Mutating a nanobody against an Adhaeribacter STAS/SEC14 domain-containing protein

Target sequence: MLHKTISPHFENECCSIEHHPDAGCVMMTWKGLLPSQAFREIYMQALSLFRMHGYSKLLTDARRMKTIGSADAEWVISYWMPSAIAAGFRFNAIVESDYIFNQDSLNNIIEKTDPLLVTFKYFKDPETALFWLKSC

Starting nanobody, numbered sequentially along its chain: QVQLAESGGGLVQPGGSLRLSCSASGGTDDIFFVGWYRQAPGKQRELVASIFLLSGSFTNYADSVKGRFTISRDNVEKRVYLEMNNLKPEDTAVYYCNADIITASYWGQGTQVTVSS

This is the structural model for those sequences.
Amino acid sequence: MLHKTISPHFENECCSIEHHPDAGCVMMTWKGLLPSQAFREIYMQALSLFRMHGYSKLLTDARRMKTIGSADAEWVISYWMPSAIAAGFRFNAIVESDYIFNQDSLNNIIEKTDPLLVTFKYFKDPETALFWLKSC
Amino acid sequence: QVQLAESGGGLVQPGGSLRLSCSASGGTDDIFFVGWYRQAPGKQRELVASIFLLSGSFTNYADSVKGRFTISRDNVEKRVYLEMNNLKPEDTAVYYCNADIITASYWGQGTQVTVSS
Repeated sequence: MLHKTISPHFENECCSIEHHPDAGCVMMTWKGLLPSQAFREIYMQALSLFRMHGYSKLLTDARRMKTIGSADAEWVISYWMPSAIAAGFRFNAIVESDYIFNQDSLNNIIEKTDPLLVTFKYFKDPETALFWLKSC
Repeated sequence: QVQLAESGGGLVQPGGSLRLSCSASGGTDDIFFVGWYRQAPGKQRELVASIFLLSGSFTNYADSVKGRFTISRDNVEKRVYLEMNNLKPEDTAVYYCNADIITASYWGQGTQVTVSS
């Protein structure tokens, strides 16, 4: 029962971020368009939460998420992901809708991440995603 | 490499105030997050207050300190402060400064705060 009295919440124009101590995870709820600086700030917040709490799990609710710019995807792949893995990141549940299946930049990030280091799994709703993360 | 040093701890009576300072040196321009943590004897380390140093500062506080503690930043002096007001015996702990860059997290050695009659 870690940090039940602390529930940090950060929100900007592109995402709301929380952590769920019972599941040991960080949760991102994406809203739409992804201005580059706002996008990267969400990932930096998630990295700090992994470091602060020792969480290994991320729930990415991408149902309303628009296209990740190619420079931002490369920043995640080359810069953020190695640091998140070093901080203990291991599991990412991704909640998606049908139209997100065409989002090349998100798929590019997943494809370029070593599957032995991070497990990605797709879901249609956040409740089943969270249930799976709790079993990790 | 970032190096952190805390100062401003000490002994204070209940209801009193202290201001902690975290000084950073080295590659400080890459710091995007500073947190104050505390650890009382026999307890786990807990986050007390944090400040994200990105587009506009964003602060967060533990429920137990909201309204009493304020975290702030001085970019010119490269310092982060924790202003602690209306101190209570349960605030007694070693207080640690933590700073993040993308590639690493750094910790100070801690400063003792004791709130006692």

All structures and binding changes here are computed predictions, unconfirmed by measurement.

1. Q: Does the nanobody mutant carrying F52L and L54H lose affinity for the target? A: Yes, predicted affinity falls sharply. In the binder's CDR2, F52 rests against target Q45 and S48, and L54 against target E41 and M44. The mutant cannot be placed reliably. Losing an aromatic ring and making a leucine polar may weaken packing on this helix, but the effects cannot be separated. The starting design remains the parent sequence, the best so far and the basis of the next mutant.

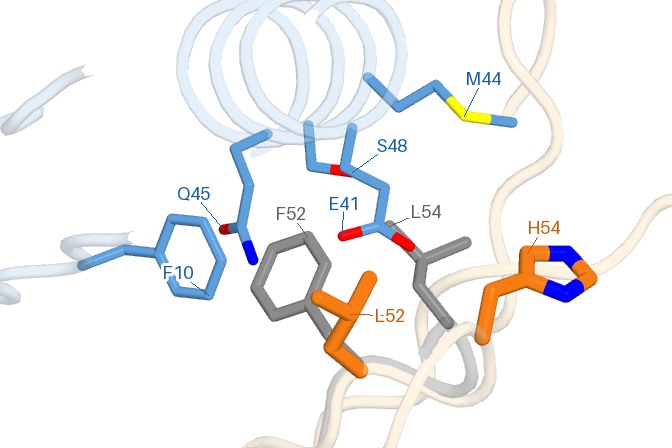
F52L and L54H overlaid on the parent's pose near target E41, M44, Q45 and S48, with old side chains gray, new ones orange and target residues blue. Throughout, dashed lines are the polar contacts of just the one model drawn; only those that persist from model to model count as bonds in the text.

2. Q: How does the mutant with F52Q and A104W fare against the parent sequence? A: It is predicted to fare far worse. Glutamine replaces the ring lying against target Q45 and S48, while tryptophan adds bulk in CDR3, where the backbone of A104 hydrogen-bonds to target R51. Either could disturb the fit, and no dependable structure emerges to tell which.

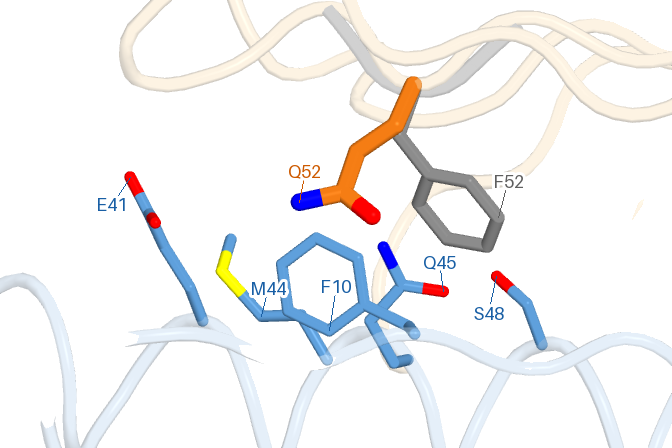
F52Q overlaid on the parent's pose near target Q45 and S48.

3. Q: What verdict would you give F32H with S55D? A: Strongly unfavourable; predicted binding goes down. F32 in CDR1 contacts target M44, and S55 in CDR2 hydrogen-bonds to target Q37 and E41. Histidine may be too polar a partner for methionine, and aspartate may repel E41, although the mutant's placement is too uncertain to check either idea.

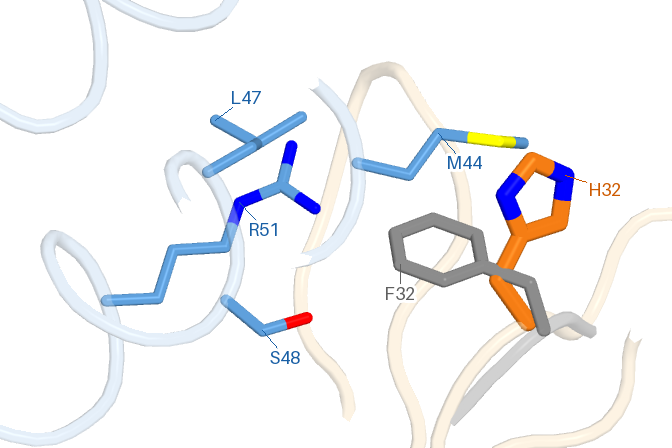
F32H overlaid on the parent's pose near target M44 and L47.

4. Q: Could you say whether F52N with F58Y is a favourable change? A: No, it is predicted to be very unfavourable. Asparagine removes the binder's ring beside target Q45 and S48, and tyrosine adds a hydroxyl to the CDR2 ring lying on target strand residues H9 and F10. No trustworthy complex results. Suspicion gathers on losing F52, though it has not been changed alone.

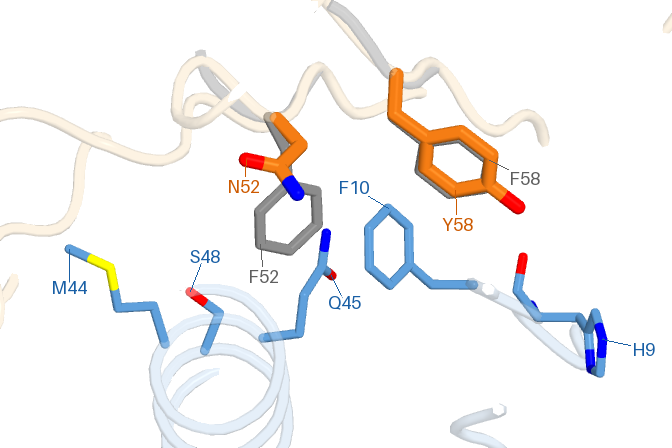
F52N and F58Y overlaid on the parent's pose near target H9, F10, Q45 and S48.

5. Q: Suppose F33N were present. Would the nanobody become a poorer binder? A: No, it is predicted to be a better one. F33 in CDR1 presses against target S48 and M52, whereas asparagine only grazes them, and binder I102 also loses contact with target L47. These contacts do not explain the gain; perhaps a small polar residue is easier to accommodate here. F33N joins the parent sequence.

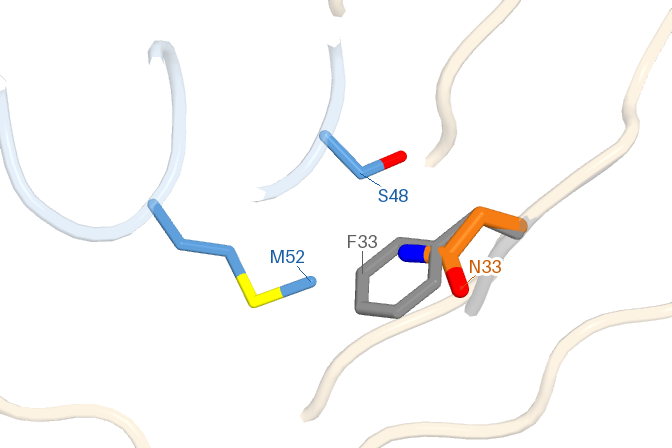
F33N beside target S48 and M52.

6. Q: Does the mutant with F32L and I102F lose affinity? A: Yes, a large loss is predicted. Binder F32 meets target M44, while I102 in CDR3 nestles against target M44, W75 and Y79, its backbone hydrogen-bonding to R51 and S83. Leucine may cover the methionine less well, or phenylalanine may overfill this hydrophobic patch. Without a reliable complex, both remain possible.

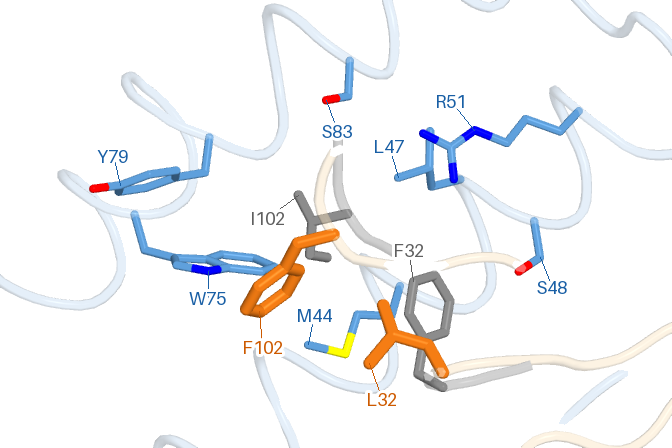
I102F and F32L overlaid on the parent's pose near target M44, W75 and Y79.

7. Q: How does S105W compare with the parent sequence? A: It fares about equally in the prediction. S105 in CDR3 scarcely reaches target R51, and tryptophan lies against it. Aromatic rings often pair well with arginine, but this added contact brings no clear benefit, so serine stays.

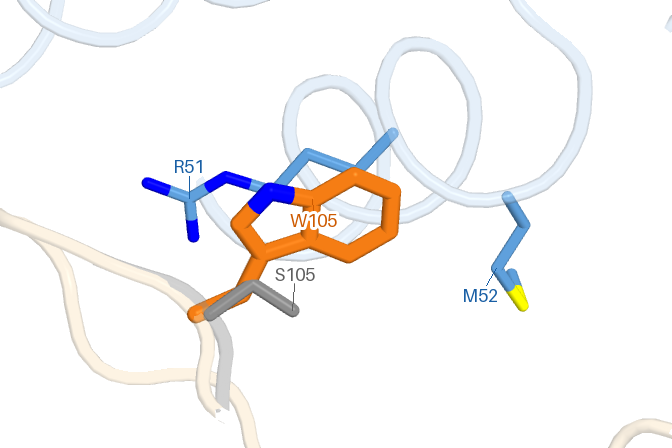
S105W beside target R51 and M52.

8. Q: What is the verdict on F32M? A: Unfavourable; computed binding drops steeply. The binder's ring against target M44 becomes a flexible chain, and the mutant finds no convincing placement. This single mutation suggests that hydrophobicity alone is insufficient at position 32. A rigid, nonpolar ring seems preferred, which also fits the histidine and leucine mutants.

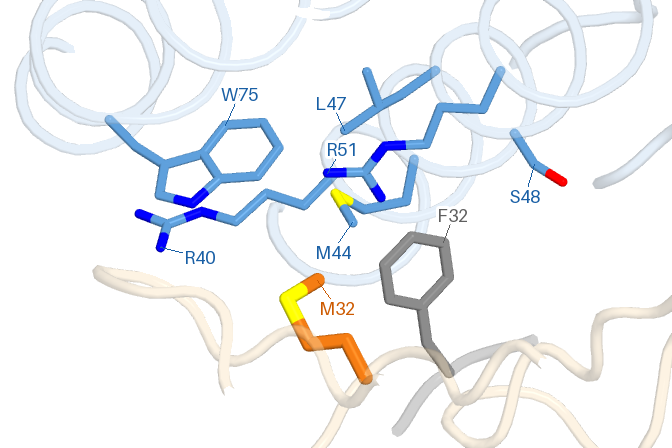
F32M near target M44, L47 and W75.

9. Q: Is N33Q with S105G a favourable change? A: No, it is predicted to be unfavourable. Binder Q33 gains a hydrogen bond to target S48, while G105, like serine, only brushes target R51. The extra bond does not explain the decline. Glutamine's length or glycine's flexibility may carry a cost, and neither is kept.

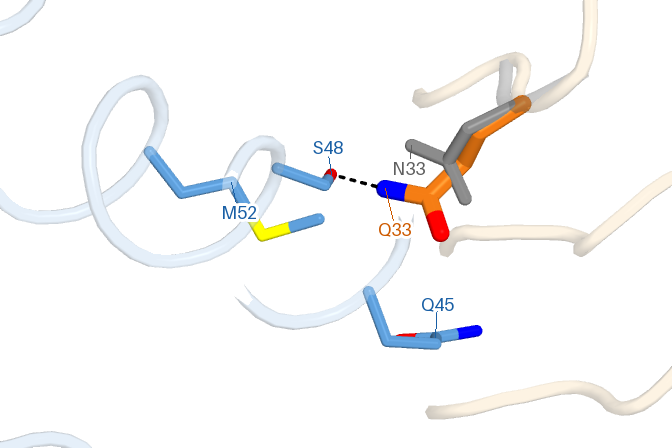
N33Q beside target Q45, S48 and M52.

10. Q: Suppose F52W and D100Q were present. Would binding be poorer? A: Yes, far poorer by prediction. In the parent sequence, F52 now contacts target F10, E41 and Q45, while D100 in CDR3 hydrogen-bonds to target S48 and forms a salt bridge with R51. The mutant's position is unresolved. Tryptophan may crowd its site, and neutral glutamine cannot preserve the charge pair.

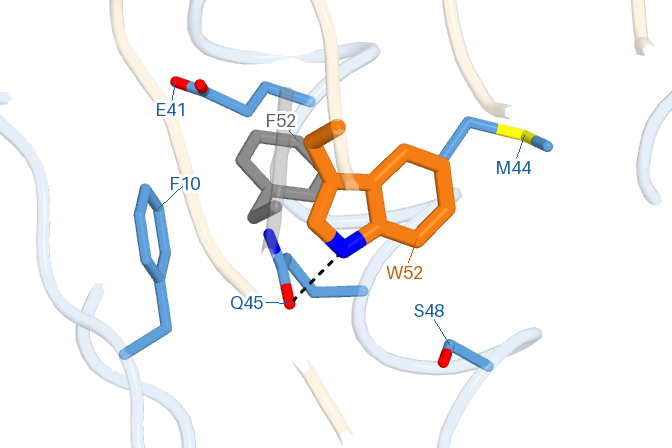
F52W near target F10, E41 and Q45.

11. Q: Does the D100Y mutant lose affinity? A: Yes, modelled affinity is much lower. Tyrosine puts a bulky, uncharged ring where the binder's aspartate engages target S48 and R51, and no credible arrangement is found. The lost charge, the added size or both are plausible causes.

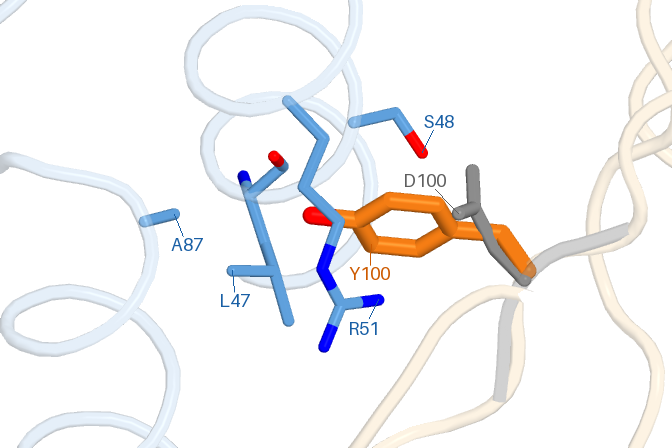
D100Y overlaid on the parent's pose near target L47, S48 and R51.

12. Q: How does F58S with S105Q fare against the parent sequence? A: It is predicted to fare better. Binder position 58 trades packing against target H9 and F10 for a hydrogen bond to Q45, and binder Q105 settles against target R51. Elsewhere, binder N33 gains contact with target S48, binder F52 leaves target F10 and E41, and framework N60 leaves target H9. The new polar side chains may suit their polar partners, but neither can be credited alone. Both enter the parent sequence.

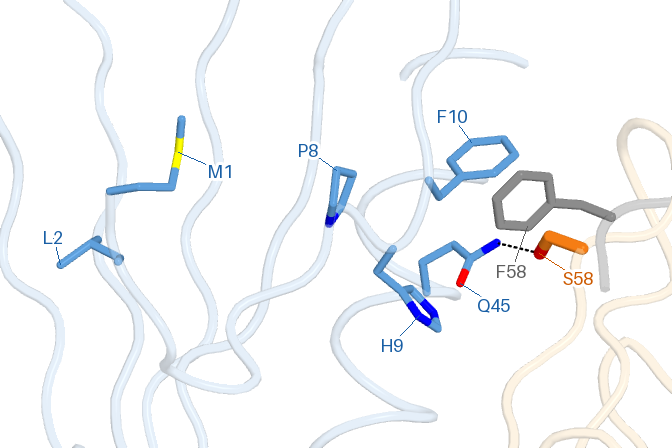
F58S near target H9, F10 and Q45.

13. Q: What verdict would you give F52V with D100E? A: Unfavourable; expected binding falls a long way. Valine shrinks the binder side chain now resting on target M44 and Q45. Glutamate keeps the charge that pairs with target R51 but extends its reach. The mutant has no well-defined placement, so this pair alone cannot show which change matters.

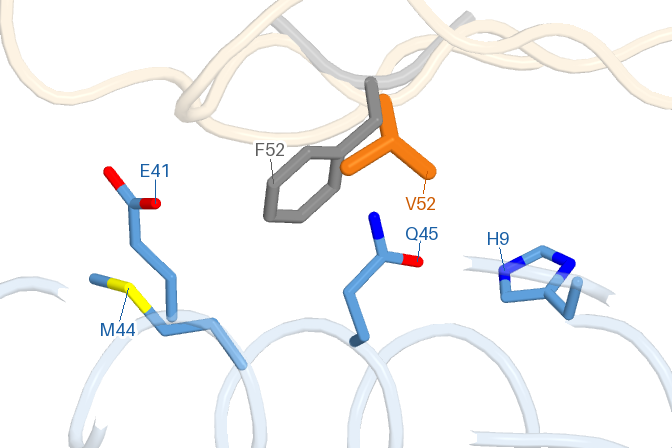
F52V overlaid on the parent's pose near target M44 and Q45.

14. Q: Could you say whether Q105E is favourable? A: It is predicted to be neutral, neither favourable nor harmful. Both side chains lie against target R51, and the new charge forms no salt bridge. Binder F52 regains target E41, and binder D100 regains its hydrogen bond to target S48, without a net benefit. Glutamine stays.

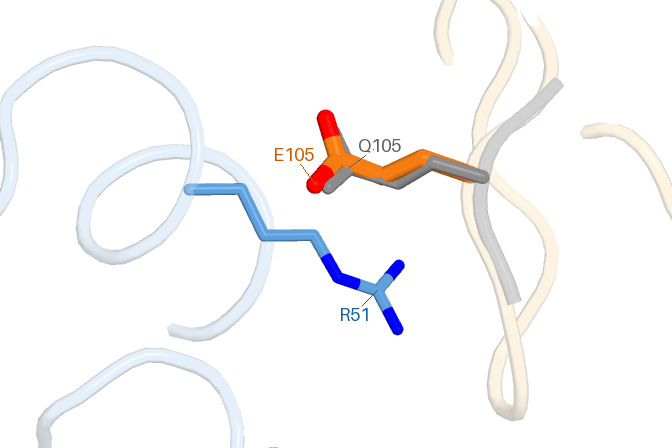
Q105E beside target R51.

15. Q: Suppose L54G and T103P were present. Would this be a poorer binder? A: Yes, a much poorer one is predicted. Glycine gives up the binder's packing against target E41 and M44 and merely skims Q37. In CDR3, proline exchanges faint contacts with target R51 and S83 for one with Y79. The nanobody shifts: among other changes, its S50 gains a hydrogen bond to target S48 while its S55 loses one to target E41. Lost hydrophobic cover or a constrained loop could be responsible.

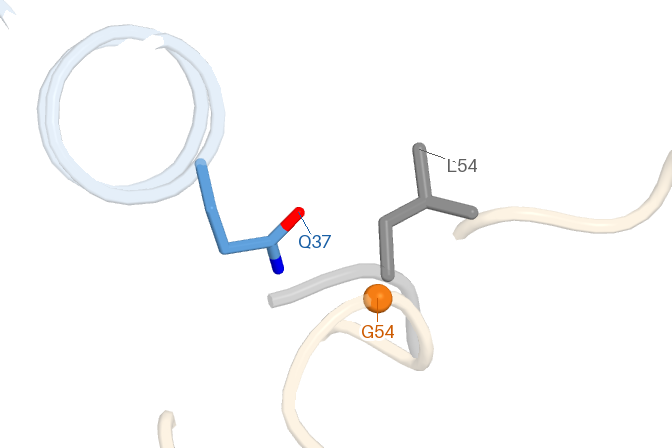
L54G near target Q37, with the parent overlaid on the mutant's pose.

16. Q: Does the S55G mutant lose affinity? A: No, predicted affinity is preserved. The binder loses a hydrogen bond to target E41, but its F52 and N60 pick up contacts with target F10 and H9, respectively. These may compensate, or the bond may contribute little. The parent sequence keeps serine.

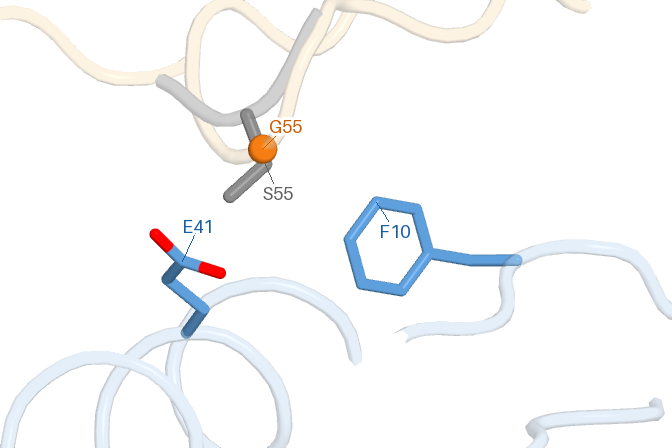
S55G beside target F10 and E41.

17. Q: How does D100E alone fare against the parent sequence? A: It fares better in the prediction. Glutamate retains the salt bridge with target R51 and adds both packing and a hydrogen bond to target S48, suggesting that its extra length helps it span the two. Binder F52 trades target M44 for F10 and E41, binder S58 meets target F10, and binder N33 loosens from target S48. D100E is kept, and its success points to F52V as the likely problem in mutant 13.

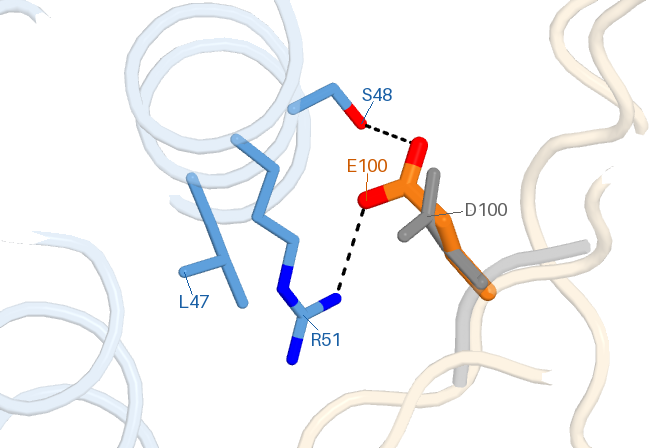
D100E beside target L47, S48 and R51.

The best design carries F33N, F58S, D100E and S105Q, has a confidently modelled interface, and is predicted to bind far better than the start: QVQLAESGGGLVQPGGSLRLSCSASGGTDDIFNVGWYRQAPGKQRELVASIFLLSGSSTNYADSVKGRFTISRDNVEKRVYLEMNNLKPEDTAVYYCNAEIITAQYWGQGTQVTVSS

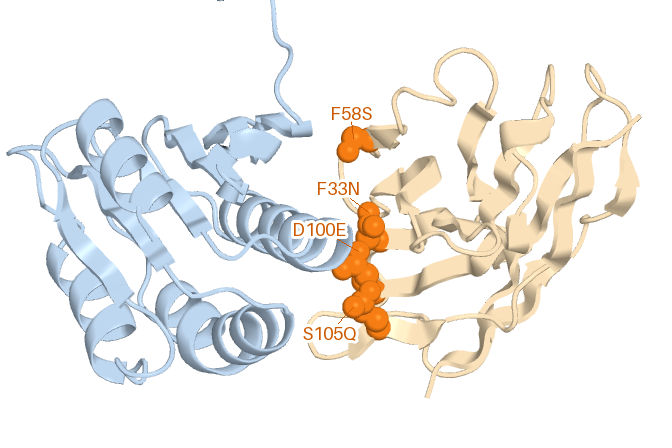
The final complex, with the target pale blue, the binder pale orange and side chains that differ from the start as orange spheres.

The predictions favour a binder that covers the helical surface around target M44 with well-fitted hydrophobic side chains. Phenylalanine at binder position 32 has the most direct support. Binder F52, L54 and I102 also appear worth keeping, with I102 reaching target L47, W75 and Y79, although these binder residues are changed only in pairs. Target R51 is predicted to favour an acidic partner at binder position 100, preferably glutamate, which also engages target S48. The backbones of binder I101 and I102 hydrogen-bond to the same arginine.

Around this core, the predictions favour asparagine at binder position 33, and serine at 58 together with glutamine at 105. Position 105 tolerates varied side chains, and position 55 accepts glycine as well as serine. The predictions argue against replacing the rings at 32 and 52, putting a bulky neutral residue at 100, or assuming that an added contact will raise predicted affinity.